# Designing an antibody Fv against a bacterial glutaredoxin

The target is a bacterial glutaredoxin, a member of a family of small redox proteins. The binder is an antibody Fv, numbered sequentially along each chain.

Target sequence: MINNNSAIIVYSTSWCGPCASAKRLLKEKGFSFDEVDIEENGMTREDLYEKTGGRTVPQIVVDGKTIGGYNNLLELESDGMLIV

Starting design: VH: DVQLQESGPSLVKPSQTLSLTCSVTGDPSSDRVRSWIRKFPGNRLEYMGFVFNEEFLGYNPSLKSRISITRDTSKNQYYLDLNSVTTEDTATYYCANRNLVYWGQGTLVTVSA VL: DIVLTQSPATLSVTPGNSVSLSCRASQSVRKYLHWYQQKSHESPRLLIKYASTLESGIPSRFSGSGSGTDFTLSINSVETEDFGMYFCQQGITSILTFGGGTKLEIK

Predicted complex (target, then binder):
């Protein structure tokens, strides 16, 4: 279960459609999250992989556990796992 | 059409591990949250737990030390392991998606000496 | 754990009459309360989601109401195919819970 007490981090870049969609979904559901722009932070794709297990953005991490990208967030929403 | 089907033994001896497989067909999404539920004699339903991925999963506290739910996305299968069973674990076991819209047919597992 | 208490345990009804089944939660589940029917030798079937939303393909004689802790499933003009077990289920926690069920049987 992902709720208002969950610590959410979104790894993103600027000009990333799925990143914008993930952030919008979280905002519209009422969740707070931290955003880490990987380009602004000088992170390589290998650095992202070491932190999240994925080499593409977005990567969404909840309480230190990687959910995956936007499609994974959508599936969690459709499965009733996002409760505000 | 999404279809789920349980498979595994119908008889398990006390102290052994109950192991079941759920095979999923017709689901265009491989990343659905998958659940196990059981129904005891007397019609009591118990949600056993769910799996999304190796890091995002959850178990009923009443089973936490004995239960493991895992998945193999490449086979569209997911699994239930329940350790150290007793006769109180005799039930019909169902696999289902998280929102409990799609259920398997159920498989009766009897725990008996 | 959120406990769901269903009442009555058994409800006898003559076909054509209307009935109401109760589900009470030990703490608020807001609107995250769902209703299922299970007939003999079948898997559970979702009837009502989110307290009051009828699932696609379910007859309109079924309806649900309530929020928070007190919920009702109503069946208007019970048909012979409606006899069986009815369960409520809460979806607000990671580990879902079910009510003890109400058996709907012919009077």
């Amino acid at each position: 279960m992902i709720n208002n007490n969950s610590a959410i981090i979104v790894y993103s870049t600027s000009w990333c459609g799925p990143c914008a969609s993930a952030k919008r979904l979280l905002k519209e559901k009422g969740f707070s999250f931290d955003e880490v722009d990987i380009e602004e932070n000088g992170m390589t794709r290998e650095d992202l992989y070491e932190k999240t297990g994925g080499r593409t953005v977005p990567q969404i991490v909840v309480d230190g556990k990687t959910i995956g990208g936007y499609n994974n967030l959508l599936e969690l929403e459709s499965d009733g796992m996002l409760i505000v | 059409d999404v279809q789920l089907q349980e498979s595994g033994p119908s008889l398990v001896k006390p102290s052994q591990t109950l192991s079941l497989t759920c095979s999923v067909t017709g689901d265009p999404s491989s990343d659905r949250v998958r659940s196990w539920i059981r129904k005891f004699p007397g019609n009591r339903l118990e949600y056993m737990g769910f799996v999304f991925n190796e890091e995002f999963l959850g178990y009923n506290p009443s089973l936490k030390s004995r239960i493991s739910i895992t998945r193999d996305t490449s086979k569209n299968q997911y699994y239930l392991d329940l350790n150290s069973v007793t006769t109180e674990d005799t039930a019909t076991y169902y696999c289902a998606n998280r929102n409990l819209v799609y259920w398997g047919q159920g498989t009766l597992v009897t725990v008996s000496a | 754990d959120i406990v769901l208490t269903q009442s009555p345990a058994t409800l006898s009804v003559t076909p054509g009459n209307s009935v109401s089944l109760s589900c009470r939660a030990s703490q608020s589940v807001r609107k995250y309360l769902h209703w299922y029917q299970q007939k003999s030798h079948e898997s559970p079937r979702l009837l009502i989601k989110y307290a009051s939303t009828l699932e696609s393909g379910i007859p309109s004689r079924f309806s649900g109401s309530g929020s928070g802790t007190d919920f009702t499933l109503s069946i208007n003009s019970v048909e012979t195919e409606d006899f069986g077990m009815y369960f409520c289920q809460q979806g607000i926690t990671s580990i879902l819970t079910f009510g003890g069920g109400t058996k709907l049987e012919i009077k």

The site on the target includes a strand (Lys65 to Ile67), a helix (Asn72 to Asp79), the tail that follows (Gly80 to Val84) and the N-terminal Met1. It offers hydrophobic side chains such as Ile67, Leu76 and Met81 beside the acidic Glu75 and Asp79.

All structures and outcomes here are model predictions, untested by experiment.

## Trial 1: heavy-chain F50Y, F52P, R98E; light-chain Y32W

Are these substitutions likely to hurt the interaction with the target?

Result: Yes, they are predicted to hurt it badly. The variant has no reliable placement on the target. In the starting design, heavy-chain Phe50 rests on the target's Met81, Phe52 on Ile67, Asn72 and Leu76, and Arg98 on Asp79 and Met81, while light-chain Tyr32 meets Ile83. Losing the Phe52 ring and bringing an acid toward Asp79 are plausible costs, but neither is isolated.

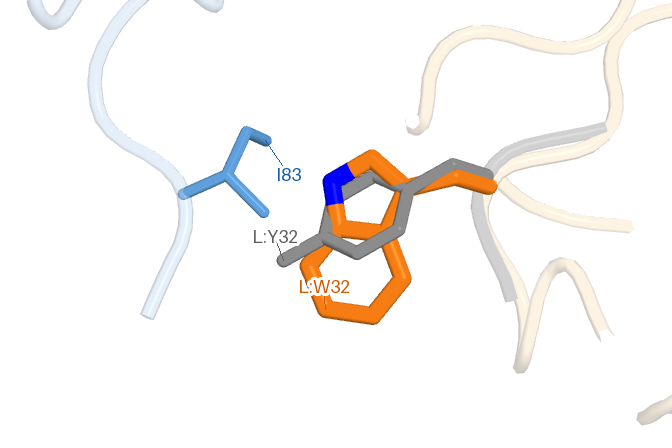
Light-chain Y32W near the target's Ile83, overlaid on the earlier pose, with the old side chain gray, the new one orange and target residues blue. Throughout, dashed lines are the polar contacts of just the one model drawn; the text counts only contacts that most of the models share.

## Trial 2: heavy-chain D31N, V33A, V101R

Where does this variant land relative to the running best?

Result: Far below it, by prediction. Its position on the target is uncertain. Heavy-chain Asp31 starts out hydrogen-bonded to the target's Asn72, and Val33 lies against Asp79 and bonds to it through its backbone. Alanine would offer less surface there. Heavy-chain Val101 has no lasting target contact, and the blame cannot be divided among the three.

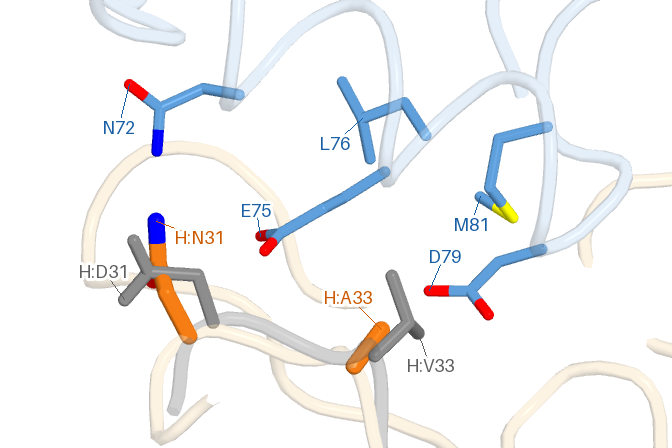
Heavy-chain V33A and D31N, overlaid on the earlier pose, with the target's Asn72, Glu75 and Asp79.

## Trial 3: heavy-chain S29G, F50H, F52V, F56W

True or false: these substitutions would boost affinity for the target.

Result: False; predicted affinity drops steeply. No dependable complex emerges. Glycine removes the heavy-chain Ser29 hydroxyl that bonds to the target's Glu75. The other substitutions reshape three phenylalanines on the hydrophobic patch, including Phe56, which covers the target's Ile2, Ile67, Leu76 and Met81. Together they may spoil that fit.

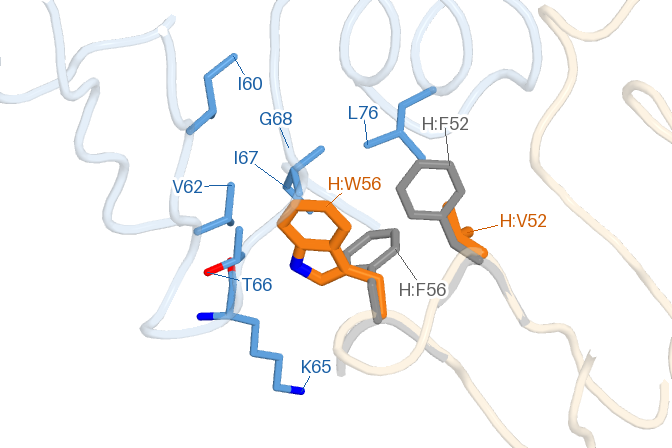
Heavy-chain F56W and F52V, overlaid on the earlier pose, with the target's Lys65, Ile67 and Leu76.

## Trial 4: heavy-chain D31N

With D31N alone, is binding tightened or loosened?

Result: Greatly loosened, the model suggests. The variant cannot be placed with confidence. Heavy-chain Asp31 sits close to the target's like-charged Glu75, and asparagine should relieve that repulsion while still being able to bond to Asn72. The contacts do not explain the loss, though this substitution could account for trial 2 by itself.

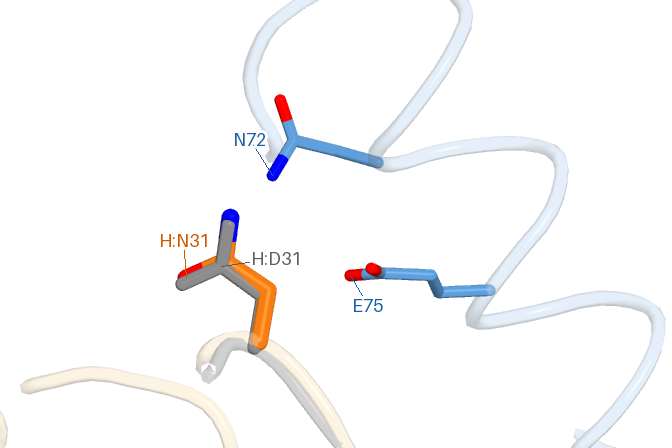
Heavy-chain D31N with the target's Asn72 and Glu75.

## Trial 5: heavy-chain F52H

Would you expect F52H to harm the interaction?

Result: Yes, the predicted harm is large. The binding mode becomes uncertain. Heavy-chain Phe52, in CDR-H2, lies across the target's Ile67, Asn72 and Leu76. Histidine keeps a ring but is smaller and more polar, so the site appears to favor a substantial hydrophobic face. That also fits the variants carrying proline or valine here.

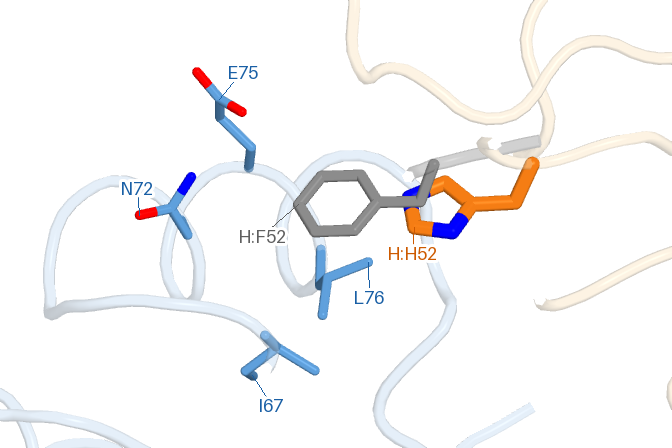
Heavy-chain F52H with the target's Ile67, Asn72, Glu75 and Leu76.

## Trial 6: heavy-chain R32G, E55N, F56Y

How does this variant place against the running best?

Result: Above it in the predictions, so it becomes the running best. Heavy-chain Tyr56 stays against the target's Leu76 and Met81 and gains a hydrogen bond to the Met1 backbone, though the Ile2 contact goes.

The other two substitutions give up contacts. Heavy-chain Gly32 lacks arginine's salt bridge to the target's Asp79 and bond to Ser78. Asn55 only grazes Lys65 and Thr66, where glutamate leaned on one and bonded to the other's backbone. The tyrosine hydroxyl may outweigh these losses, but the credit belongs to the set.

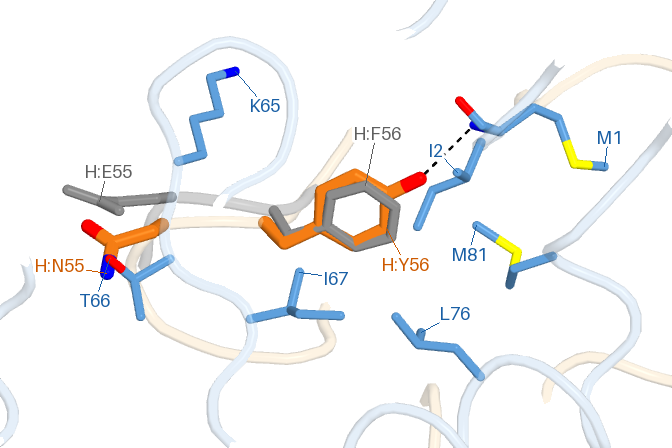
Heavy-chain F56Y and E55N with the target's Met1, Lys65, Thr66, Leu76 and Met81.

## Trial 7: heavy-chain D31Y, G32K, F52R; light-chain G91F

True or false: this combination would raise affinity.

Result: False; computed affinity falls sharply. The variant finds no convincing seat. Heavy-chain Gly32 and light-chain Gly91 only skim the target, so larger residues might fill space or might collide. Replacing heavy-chain Asp31 and putting a charge in place of Phe52 also disturbs two positions already shown to be sensitive.

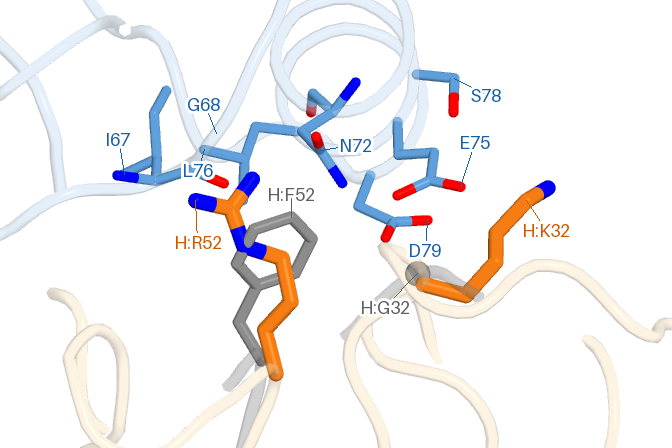
Heavy-chain F52R and G32K, overlaid on the earlier pose, with the target's Ile67, Glu75, Leu76 and Asp79.

## Trial 8: light-chain G91V

Does G91V tighten or loosen binding?

Result: It tightens it, going by the model, and is carried forward. In CDR-L3, glycine brushes the target's Met1, and valine brushes both Met1 and Ile83. Nearby, light-chain Ser94 now nestles against Met1. Since valine itself makes so little contact, it may act by steadying the loop.

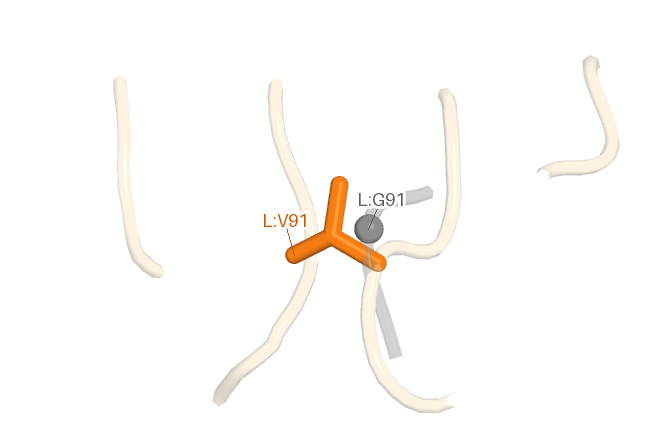
Light-chain G91V, with no target residue close enough to be drawn.

## Trial 9: heavy-chain S29G, G32I, F50K

Could you tell me whether these substitutions are likely to hurt the interaction?

Result: Yes, severely, according to the prediction. No trustworthy arrangement is found. Heavy-chain Ser29 and Gly32 have only glancing contacts in the running best, whereas Phe50 sits against the target's Met81. A charged lysine seems a poor partner for methionine, although F50K is not tested alone.

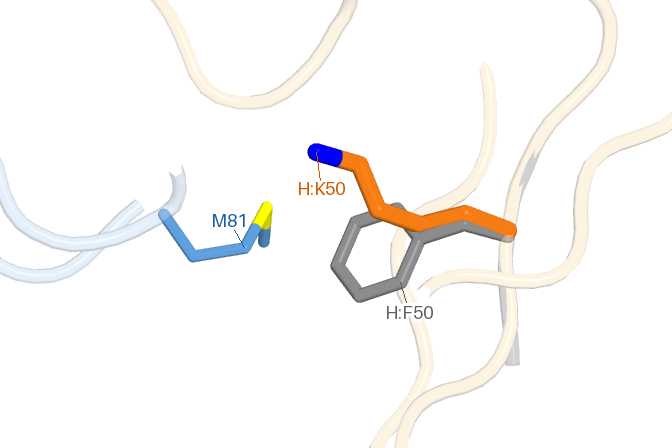
Heavy-chain F50K, overlaid on the earlier pose, with the target's Met81.

## Trial 10: heavy-chain D31E, R98S, N99V; light-chain R30I

Where does this variant stand relative to the running best?

Result: Far below it, as modelled. Heavy-chain Glu31 presses against the target's like-charged Glu75. Ser98 trades arginine's packing against Asp79 for a bond to that residue's backbone, and Val99 reaches Met1 and Gly80. Light-chain Ile30 loses arginine's hydrogen bond to the target's Val84 backbone.

Elsewhere, heavy-chain Phe50 leaves the target's Met81, Val33 shifts from Asp79 toward Met81, and Tyr56 loses its Met1 bond while meeting Ile2 and Lys65. The new contacts apparently do not repay the lost ones.

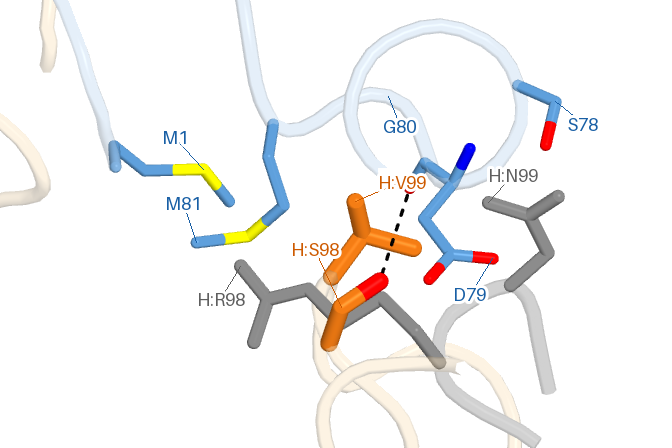
Heavy-chain R98S and N99V with the target's Met1, Asp79, Gly80 and Met81.

## Trial 11: heavy-chain N55E, Y56F; light-chain V91G, S94N

True or false: these substitutions would improve affinity.

Result: False; predicted affinity goes down. Heavy-chain Glu55 regains its contacts with the target's Lys65 and Thr66, but Phe56 cannot bond to the Met1 backbone. Heavy-chain Asn53 switches its bond from the Ile67 backbone to that of Thr66, and Phe52 leaves Glu75. Light-chain Asn94 keeps serine's contacts with Met1, and Gly91 remains peripheral. The result is consistent with a useful Tyr56 hydroxyl, without proving it.

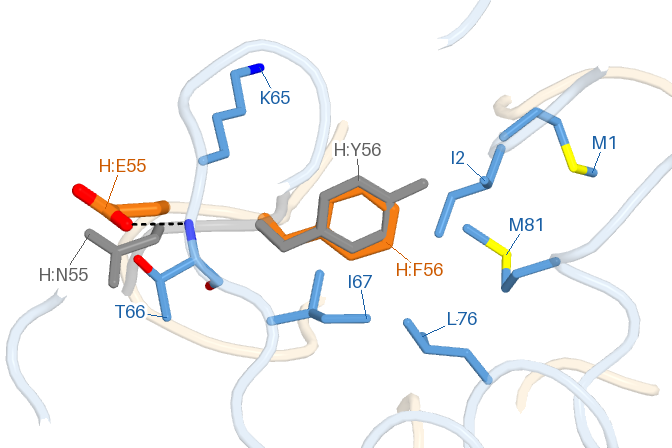
Heavy-chain Y56F and N55E with the target's Met1, Lys65, Thr66 and Leu76.

## Trial 12: light-chain S94G

With S94G, is the hold on the target tighter or looser?

Result: Looser, by the look of the prediction. Light-chain Ser94 rests against the target's Met1 and hydrogen-bonds to its backbone, while glycine hardly reaches it. A small polar side chain seems to help secure the target's N-terminus.

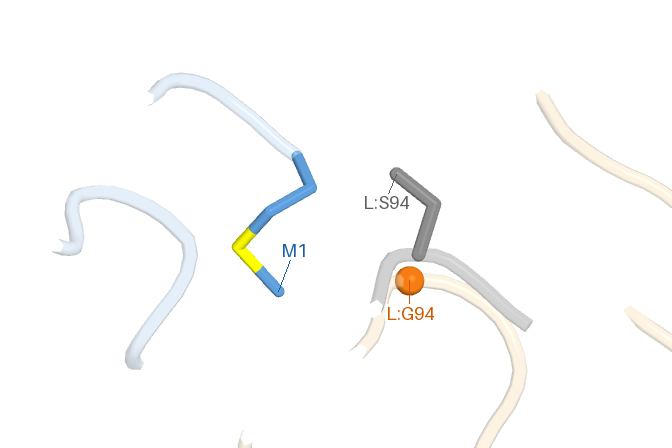
Light-chain S94G with the target's Met1.

## Trial 13: heavy-chain G32F

Is G32F likely to damage the interaction?

Result: No, it is predicted to help, and it joins the running best. Where glycine in CDR-H1 scarcely meets the target's Glu75 and Asp79, phenylalanine lies against both, and its backbone bonds to Asp79. Heavy-chain Tyr56 loses its Met81 contact. The ring probably fills space along the helix, since even acidic side chains offer carbon surface to cover.

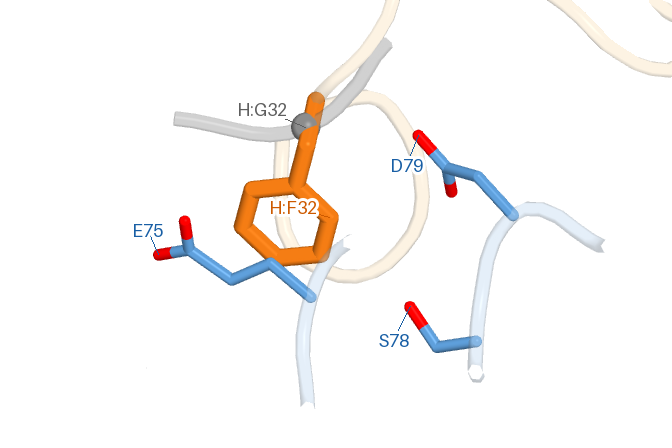
Heavy-chain G32F with the target's Glu75, Ser78 and Asp79.

## Trial 14: heavy-chain N53K, N55H; light-chain R30E, T93Q

Where does this combination land against the running best?

Result: A long way below it, in the model. Its placement is unreliable. In the running best, heavy-chain Asn53 bonds to the target's Ile67 backbone and Asn55 rests on Thr66. Light-chain Arg30 bonds to the Val84 backbone, and Thr93 grazes Met1. Lysine and glutamate may fail to reproduce those two bonds, but no single cause is established.

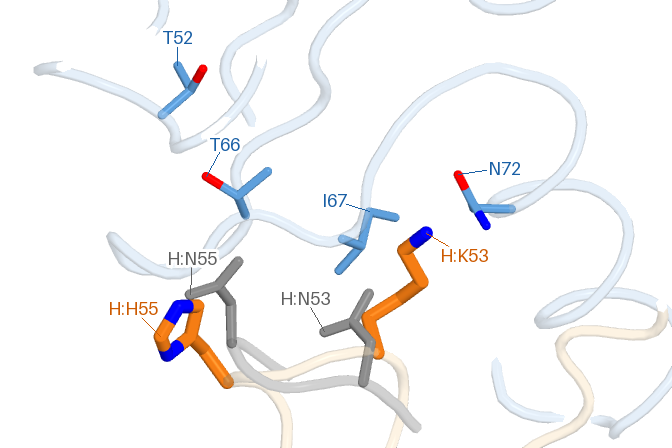
Heavy-chain N53K and N55H with the target's Thr66, Ile67 and Asn72.

## Trial 15: heavy-chain P28S, G58S, N99R; light-chain V91G

True or false: these substitutions would strengthen binding.

Result: True; predicted affinity rises, and all four are kept. Heavy-chain Asn99, in CDR-H3, has no lasting target contact, whereas arginine bonds to the target's Ser78 backbone and lies against Asp79. A positive charge plausibly suits this acidic helix end.

Heavy-chain positions 28 and 58 make no persistent contact before or after, and light-chain Gly91 brushes Met1 and Ile83 much as valine does. Arg99 is the most visible explanation, though it is not isolated.

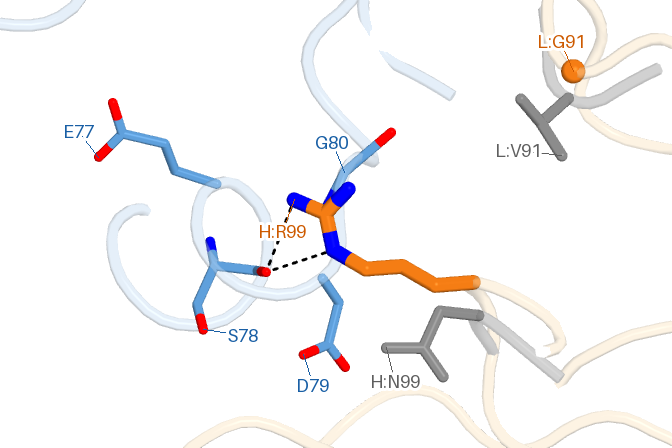
Heavy-chain N99R and light-chain V91G with the target's Glu77, Ser78, Asp79 and Gly80.

## The final design

The trial 15 variant is the overall best, predicted to be far better than the start and modelled with a confident interface. It carries heavy-chain P28S, R32F, E55N, F56Y, G58S and N99R, and the light chain is back to its starting sequence.

Final design: VH: DVQLQESGPSLVKPSQTLSLTCSVTGDSSSDFVRSWIRKFPGNRLEYMGFVFNENYLSYNPSLKSRISITRDTSKNQYYLDLNSVTTEDTATYYCANRRLVYWGQGTLVTVSA VL: DIVLTQSPATLSVTPGNSVSLSCRASQSVRKYLHWYQQKSHESPRLLIKYASTLESGIPSRFSGSGSGTDFTLSINSVETEDFGMYFCQQGITSILTFGGGTKLEIK

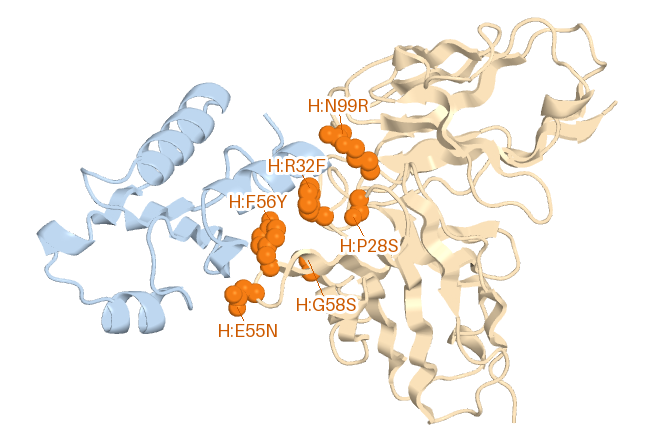
The final complex, with the target pale blue, the binder pale orange and side chains that differ from the start as orange spheres.

## What this target wants from a binder

The predictions favor aromatic cover for the target's hydrophobic patch: heavy-chain Phe50 on Met81, Phe52 on Leu76 and its neighbors, and Tyr56 on Ile67 and Leu76, with a bond to the Met1 backbone. Around the target's Asp79, they favor heavy-chain Phe32 and Val33, which supply both packing and backbone bonds, together with Arg98 and Arg99. At the edges, they favor polar side chains that reach the target's backbone: heavy-chain Asn53 to Ile67, light-chain Arg30 to Val84 and light-chain Ser94 to Met1.

Single substitutions argue for heavy-chain Phe32 over glycine, and against histidine at heavy-chain 52, glycine at light-chain 94 and asparagine at heavy-chain 31, despite the nearby like charge. Grouped substitutions give weaker warnings against replacing heavy-chain Phe50, Arg98 or light-chain Arg30.